# Designing a minibinder against a Roadblock/LC7 domain protein

The target is a Roadblock/LC7 domain-containing protein from a Myxococcales bacterium.

Target sequence: MSLDSTLAEFMSAGSGILGVALMDGDGIPIAETTQPEAGALLPEGEMSTLAVEFERVLGEADKAADAVVGGPLRETQIFMARFSLFFTRVADGLTLVVALEPNGNLGKARYLIRRKILDIREEIEVPQQLIAD

Starting binder: SSLTARVNLSGKSDSEQKKVLDKAVVKLSEYVSDDDVVHSALVQVMDIAEDLGEPAVLIADSDNNIEVLPASDYDGDDPVVIN

Co-folded model of the target and the binder:
Amino acid sequence: MSLDSTLAEFMSAGSGILGVALMDGDGIPIAETTQPEAGALLPEGEMSTLAVEFERVLGEADKAADAVVGGPLRETQIFMARFSLFFTRVADGLTLVVALEPNGNLGKARYLIRRKILDIREEIEVPQQLIAD
Amino acid sequence: SSLTARVNLSGKSDSEQKKVLDKAVVKLSEYVSDDDVVHSALVQVMDIAEDLGEPAVLIADSDNNIEVLPASDYDGDDPVVIN
Repeated sequence: MSLDSTLAEFMSAGSGILGVALMDGDGIPIAETTQPEAGALLPEGEMSTLAVEFERVLGEADKAADAVVGGPLRETQIFMARFSLFFTRVADGLTLVVALEPNGNLGKARYLIRRKILDIREEIEVPQQLIAD
Repeated sequence: SSLTARVNLSGKSDSEQKKVLDKAVVKLSEYVSDDDVVHSALVQVMDIAEDLGEPAVLIADSDNNIEVLPASDYDGDDPVVIN
């Protein structure tokens, strides 16, 4: 299963998820997808913009956490007027960002995110082999 | 009716954790009809495994409540093990 297919399953599992992206330590998205109907709340291409803009914010939050000996950030939730963002560490140098409707079902979304991270890690650790048929 | 269950994710591979979590959703859903409550409880189970390295005990009741605590804090009767 590809990373794109794995992220697309987020969207079908649904619960107010507007979009999802997997990004590296520089905020560069490796994979992303958005709901077709999210255009009014989250225009196409916006996940990349969000990742870049908020990578700087997360970097400062990490520094603050280190300064208080809190350890690395594991998840960060940012609630805004038009949508919310959920950032979760998948692995070293990889972060999953999920955009949610402002009144979305947070409990279900948190579980789906944490459960799907296990699938994403499996995709990263087992290289997809091309087999000539 | 009520359920006291023990779920351990600590020390397990990602594949094993997925299987345990999927079984836990099914089992807890027999006692708790609100799937937000079930899912929120299982996030706490994952947190306990990551933060403390130990199993969690879940106490589900008929009022759509689940209390989650580290196994080291539980001193009651033997829970149903979900593995």

Every structure and outcome here is computed, and none comes from a binding experiment.

## 1. Leu21Tyr

Leu21, in the binder's first helix, only grazes the target's Tyr111, Arg115 and Leu118. How does Leu21Tyr compare with the reference, meaning the best design so far?

Result: Predicted affinity is lower, so the starting binder remains the reference. Tyr21 reaches the target's Leu118, but the pose shifts, and binder residues Asp14 and Lys18 lose some packing as other contacts form. The ring may be too bulky for the original arrangement.

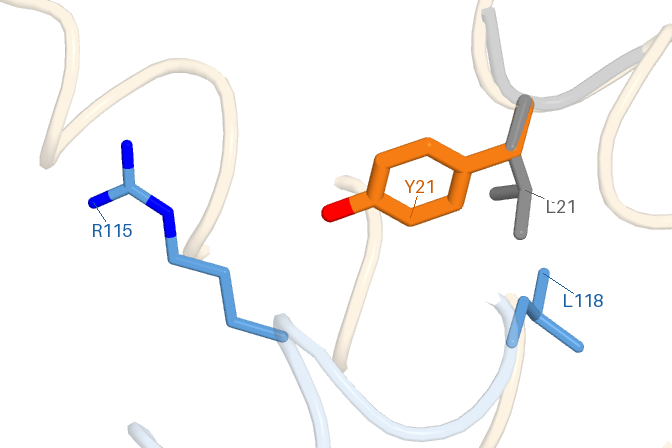
Leu21Tyr near target Arg115 and Leu118, with the old binder laid onto the new pose, the old side chain gray, the new one orange and target residues blue. Dashes in these pictures mark polar contacts in a single prediction; the text counts only contacts that most of the models share.

## 2. Asp47Ile

In the binder's second helix, Asp47 forms a salt bridge with the target's Arg114. What does Asp47Ile do?

Result: The calculation disfavors it. Isoleucine makes only marginal contact with the target's Arg110 and Arg114, probably a poor exchange for a charge pair.

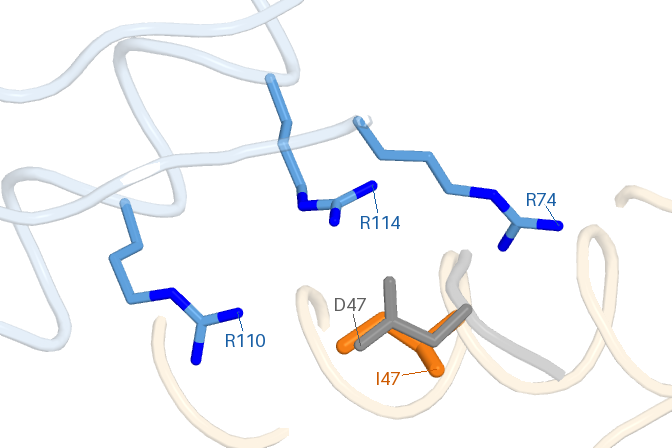
Asp47Ile with target Arg74, Arg110 and Arg114.

## 3. His39Tyr

His39, also in the second helix, rests against the target's Lys108 and Tyr111. What is the effect of His39Tyr?

Result: The predicted effect is neutral, and histidine stays. Tyrosine keeps both contacts and adds the target's Gly107, with no evident benefit from the extra surface.

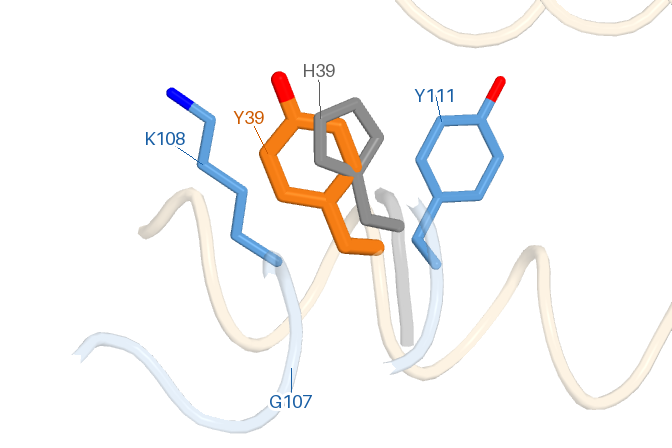
His39Tyr with target Gly107, Lys108 and Tyr111.

## 4. Glu50Tyr

Further along that helix, Glu50 pairs with the target's Arg74 and Arg114. How does Glu50Tyr fare?

Result: Predicted affinity is about the same, and the reference stands. Tyr50 merely brushes Arg114 and both salt bridges disappear, which suggests that they contribute little.

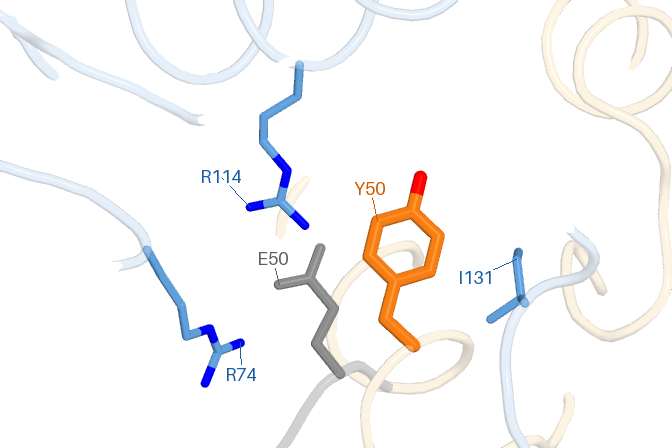
Glu50Tyr with target Arg74, Arg114 and Ile131.

## 5. His39Gln

What happens when His39Gln replaces the binder ring that lies against the target's Lys108 and Tyr111?

Result: The calculation has no real preference, so the change is not kept. Glutamine touches the same two residues, implying that this position does not require a ring.

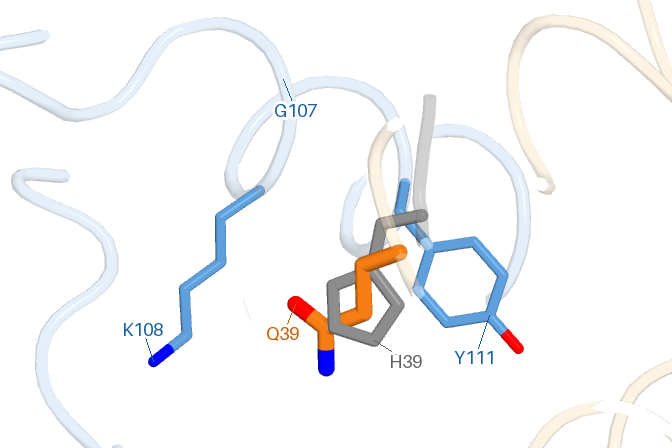
His39Gln with target Gly107, Lys108 and Tyr111.

## 6. Lys18Tyr

Lys18, in the binder's first helix, forms salt bridges with the target's Asp119 and Glu122 and lies against Leu118 and the like-charged Arg115. What follows from Lys18Tyr?

Result: There is a large predicted loss. Tyrosine touches Arg115 and hydrogen-bonds to its backbone, but both salt bridges vanish, as does one between the binder's Asp14 and the target's Arg121. These pairs likely outweigh any repulsion from Arg115.

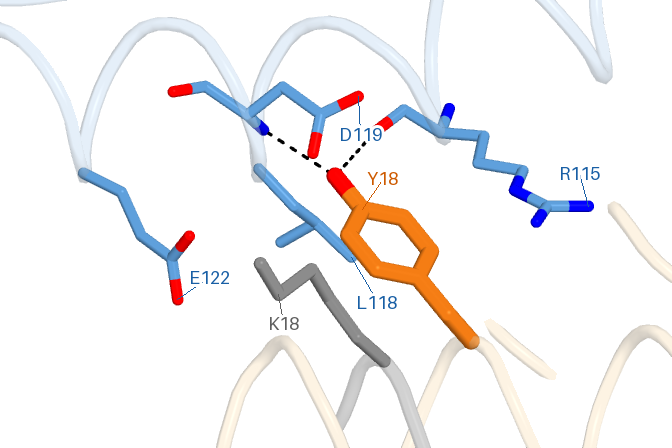
Lys18Tyr with target Arg115, Leu118, Asp119 and Glu122.

## 7. Lys18Pro

How does Lys18Pro affect the same binder site, where lysine pairs with the target's Asp119 and Glu122?

Result: The predicted effect is negative. Proline keeps contact with the target's Arg115 and Leu118 but forms no salt bridges, and the binder's Asp14 again loses its pairing with Arg121. Proline may also strain the helix.

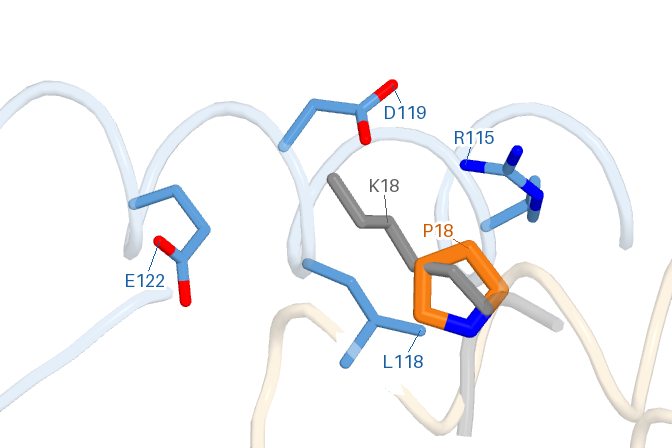
Lys18Pro with target Arg115, Leu118, Asp119 and Glu122.

## 8. Lys18Asn

Lys18Asn puts a short, neutral amide in place of the lysine bridging the target's Asp119 and Glu122. How does it compare?

Result: This variant has lower predicted affinity. Asn18 hydrogen-bonds to the target's Arg115 and Asp119, but Glu122 goes unpaired and the binder's Asp14 parts from Arg121. Hydrogen bonds apparently cannot replace lysine's charge and reach.

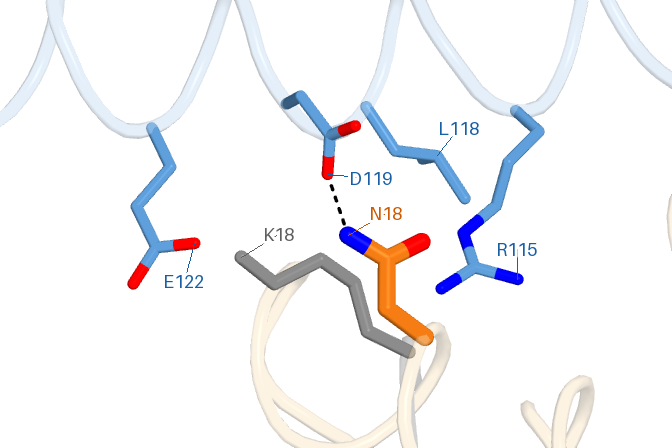
Lys18Asn with target Arg115, Leu118, Asp119 and Glu122.

## 9. Val43Asp

Val43, midway along the binder's second helix, sits against the target's Arg110 and Tyr111. What does Val43Asp do there?

Result: Predicted affinity is higher, and this variant becomes the reference. Asp43 keeps both contacts, forms salt bridges with the target's Arg110 and Arg114, and accepts a hydrogen bond from Arg114 at its own backbone. The binder's Asp47 now also pairs with Arg110, and its Asp36 with Lys108. A carboxylate probably suits the two arginines better than a nonpolar group does.

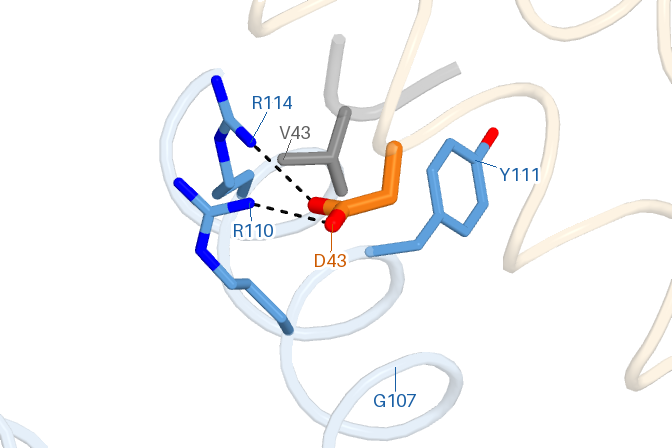
Val43Asp with target Gly107, Arg110, Tyr111 and Arg114.

## 10. Lys18Asn alongside Asp43

In the new reference, Lys18 still pairs with the target's Asp119 and Glu122. What does Lys18Asn do in this setting?

Result: It is strongly disfavored by the calculation. Asparagine again offers hydrogen bonds to the target's Arg115 and Asp119 in place of salt bridges. The binder's Asp14 keeps its contacts this time, pointing to the lysine's own interactions as the likely missing ingredient.

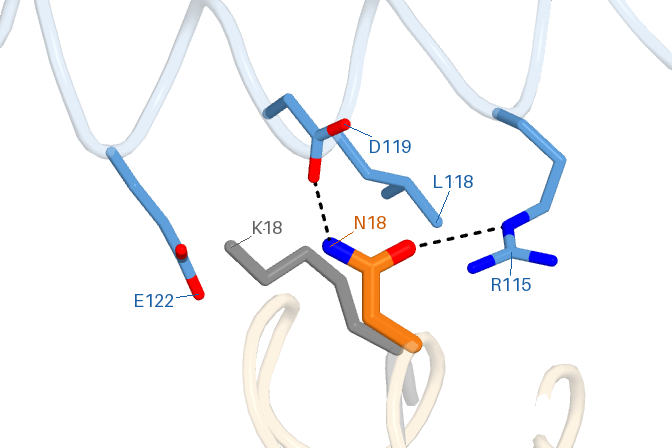
Lys18Asn with target Arg115, Leu118, Asp119 and Glu122.

## 11. Asp36Glu

Near the start of the binder's second helix, Asp36 touches the target's Lys108 and forms a salt bridge with it. How does the one-carbon extension Asp36Glu fare?

Result: The change brings a predicted gain and joins Asp43 in the reference. Glu36 gives up the salt bridge but still touches Lys108, and it lies against and hydrogen-bonds to the target's loop residue Asn105. The added reach may give a better fit to this loop.

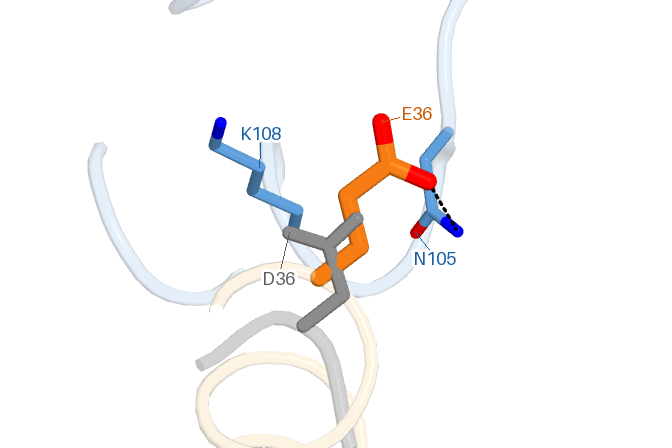
Asp36Glu with target Asn105 and Lys108.

## 12. Leu42Phe

The binder's Leu42, in the second helix, leans on the target's Tyr111. What comes of Leu42Phe?

Result: Predicted affinity hardly moves, and leucine is retained. Phenylalanine meets the same tyrosine and gains no new partner, so either hydrophobic side chain seems adequate.

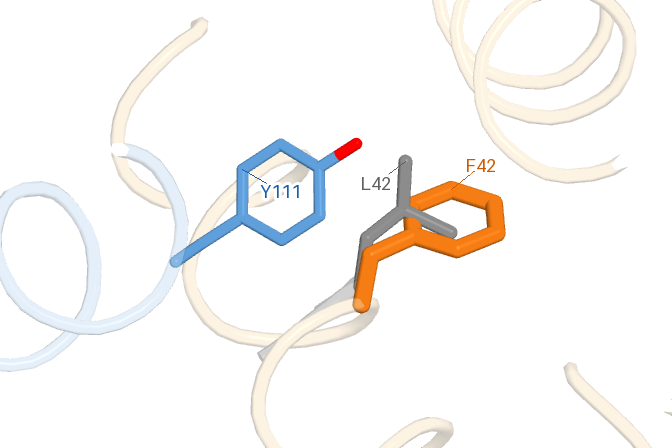
Leu42Phe with target Tyr111.

## 13. Asp43Thr

The binder's Asp43 touches the target's Tyr111 and pairs with Arg110 and Arg114. What is the effect of Asp43Thr?

Result: Predicted affinity is much lower. Threonine makes only glancing contact with all three, and the binder's Glu36 loses touch with Lys108. Removing the charge between the arginines is the likely cause.

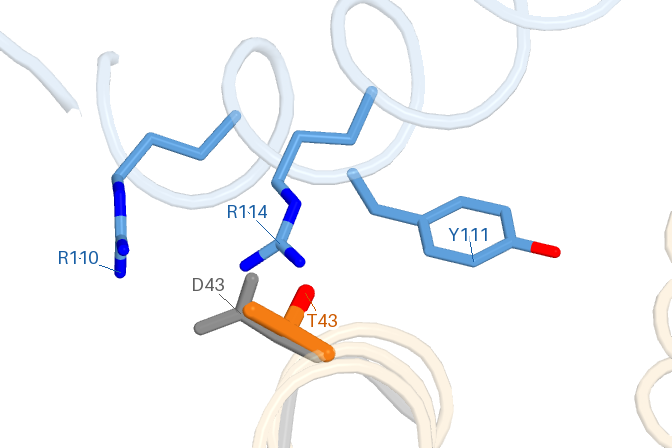
Asp43Thr with target Arg110, Tyr111 and Arg114, the old binder laid onto the new pose.

## 14. His39Asp

His39Asp places an acid where the binder's histidine meets the target's Lys108 and Tyr111. How does the calculation respond?

Result: It disfavors the change. Asp39 touches both residues without forming a salt bridge to Lys108, and the contacts do not explain the predicted loss. Since neutral tyrosine and glutamine were tolerated earlier, an unpaired charge may be the cost.

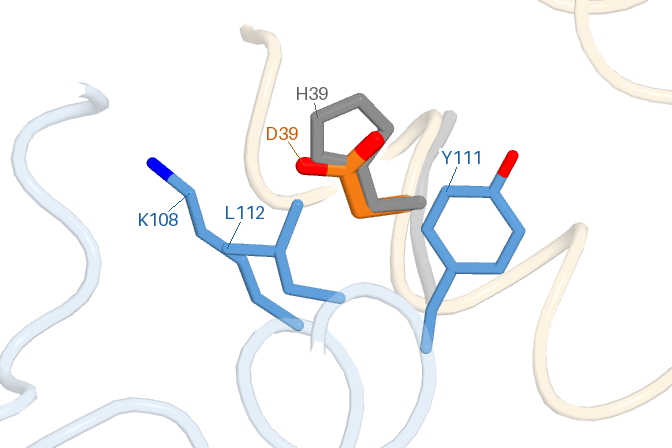
His39Asp with target Lys108, Tyr111 and Leu112.

## 15. Leu42Tyr

What happens when Leu42Tyr sets a binder tyrosine where leucine contacts the target's Tyr111?

Result: The predicted effect is strongly negative, and the complex cannot be modelled with confidence, so the new contacts are unknown. Phenylalanine is tolerated here, which suggests that the added hydroxyl is the problem, whether at the interface or within the binder's fold.

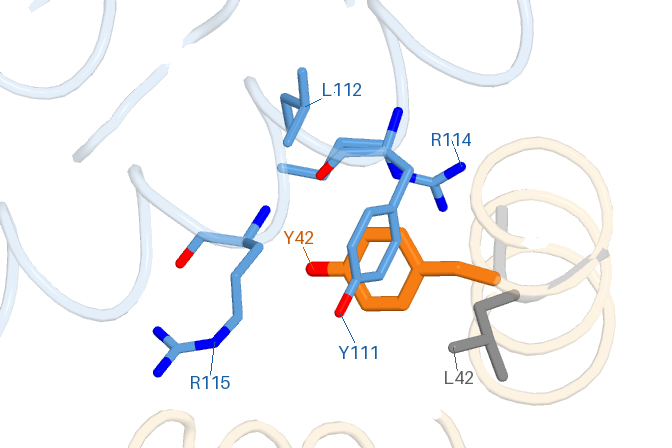
Leu42Tyr laid onto the earlier design's pose, with target Tyr111, Leu112, Arg114 and Arg115.

## 16. Asp47Glu

The binder's Asp47 now bridges the target's Arg110 and Arg114. How does the one-carbon extension Asp47Glu fare?

Result: A large predicted loss follows. Glu47 keeps both salt bridges, but the backbone of the binder's Asp43 loses its hydrogen bond with Arg114. The longer chain may disturb the arginine's placement, though the contacts only partly explain so large an effect.

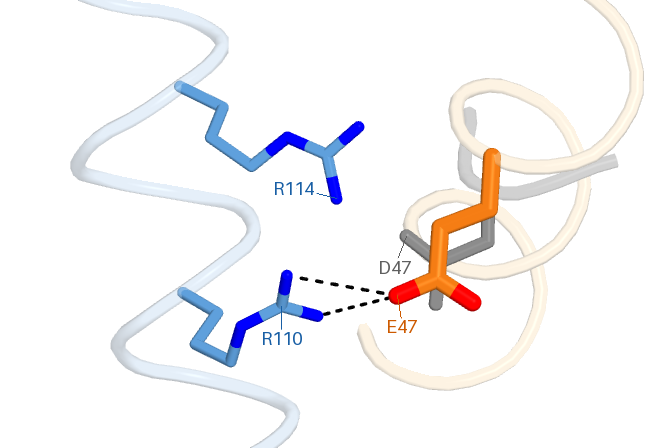
Asp47Glu with target Arg110 and Arg114.

## 17. Asp43Gln

Asp43Gln puts a longer amide in place of the binder acid that pairs with the target's Arg110 and Arg114. What does it do?

Result: The calculation strongly disfavors it. Gln43 hydrogen-bonds to the target's Arg110 and the backbone of Tyr111, but forms no salt bridges and leaves Arg114. The binder's Glu36 and His39 also lose some packing. As with valine and threonine, the absent charge probably matters most.

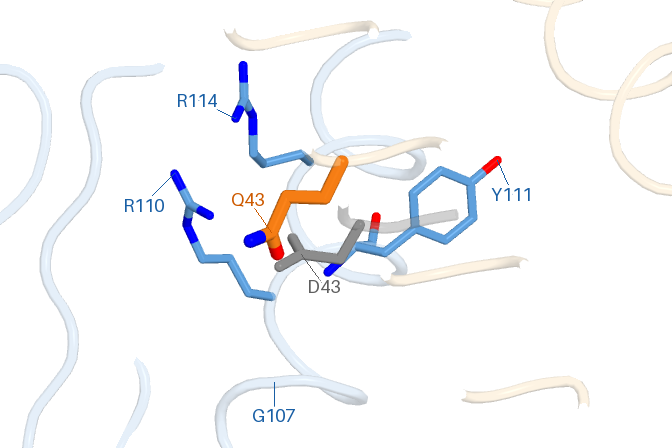
Asp43Gln with target Gly107, Arg110, Tyr111 and Arg114.

## Which design comes out best?

Variant 11, carrying Val43Asp and Asp36Glu, is the overall best. Its predicted affinity is much higher than the starting binder's, and its interface is modelled with confidence.

Final binder: SSLTARVNLSGKSDSEQKKVLDKAVVKLSEYVSDDEVVHSALDQVMDIAEDLGEPAVLIADSDNNIEVLPASDYDGDDPVVIN

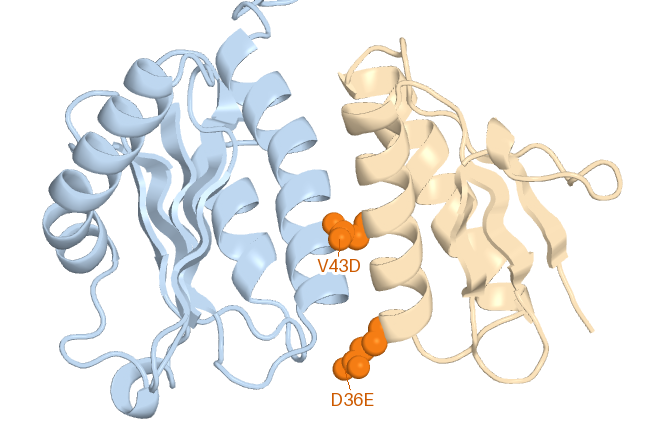
The final complex, with the target pale blue, the binder pale orange and the changed side chains, Glu36 and Asp43, as orange spheres.

## What does this target want from a binder?

The predictions favor two binder helices that match the charges along the target's helical face. Short acids at binder positions 43 and 47 engage the target's Arg110 and Arg114, while Lys18 reaches the acidic Asp119 and Glu122. At binder position 36, glutamate is preferred to aspartate and contacts the target's Asn105 and Lys108.

Around the target's Tyr111, the calculation accepts leucine or phenylalanine at binder position 42, prefers leucine to tyrosine at 21, and tolerates histidine, glutamine or tyrosine at 39. The salt bridges of the binder's Glu50 appear dispensable, at least in the starting design.

The predictions argue against removing the charge at binder positions 18, 43 or 47, lengthening Asp47, placing aspartate at 39, or putting tyrosine at 21 or 42.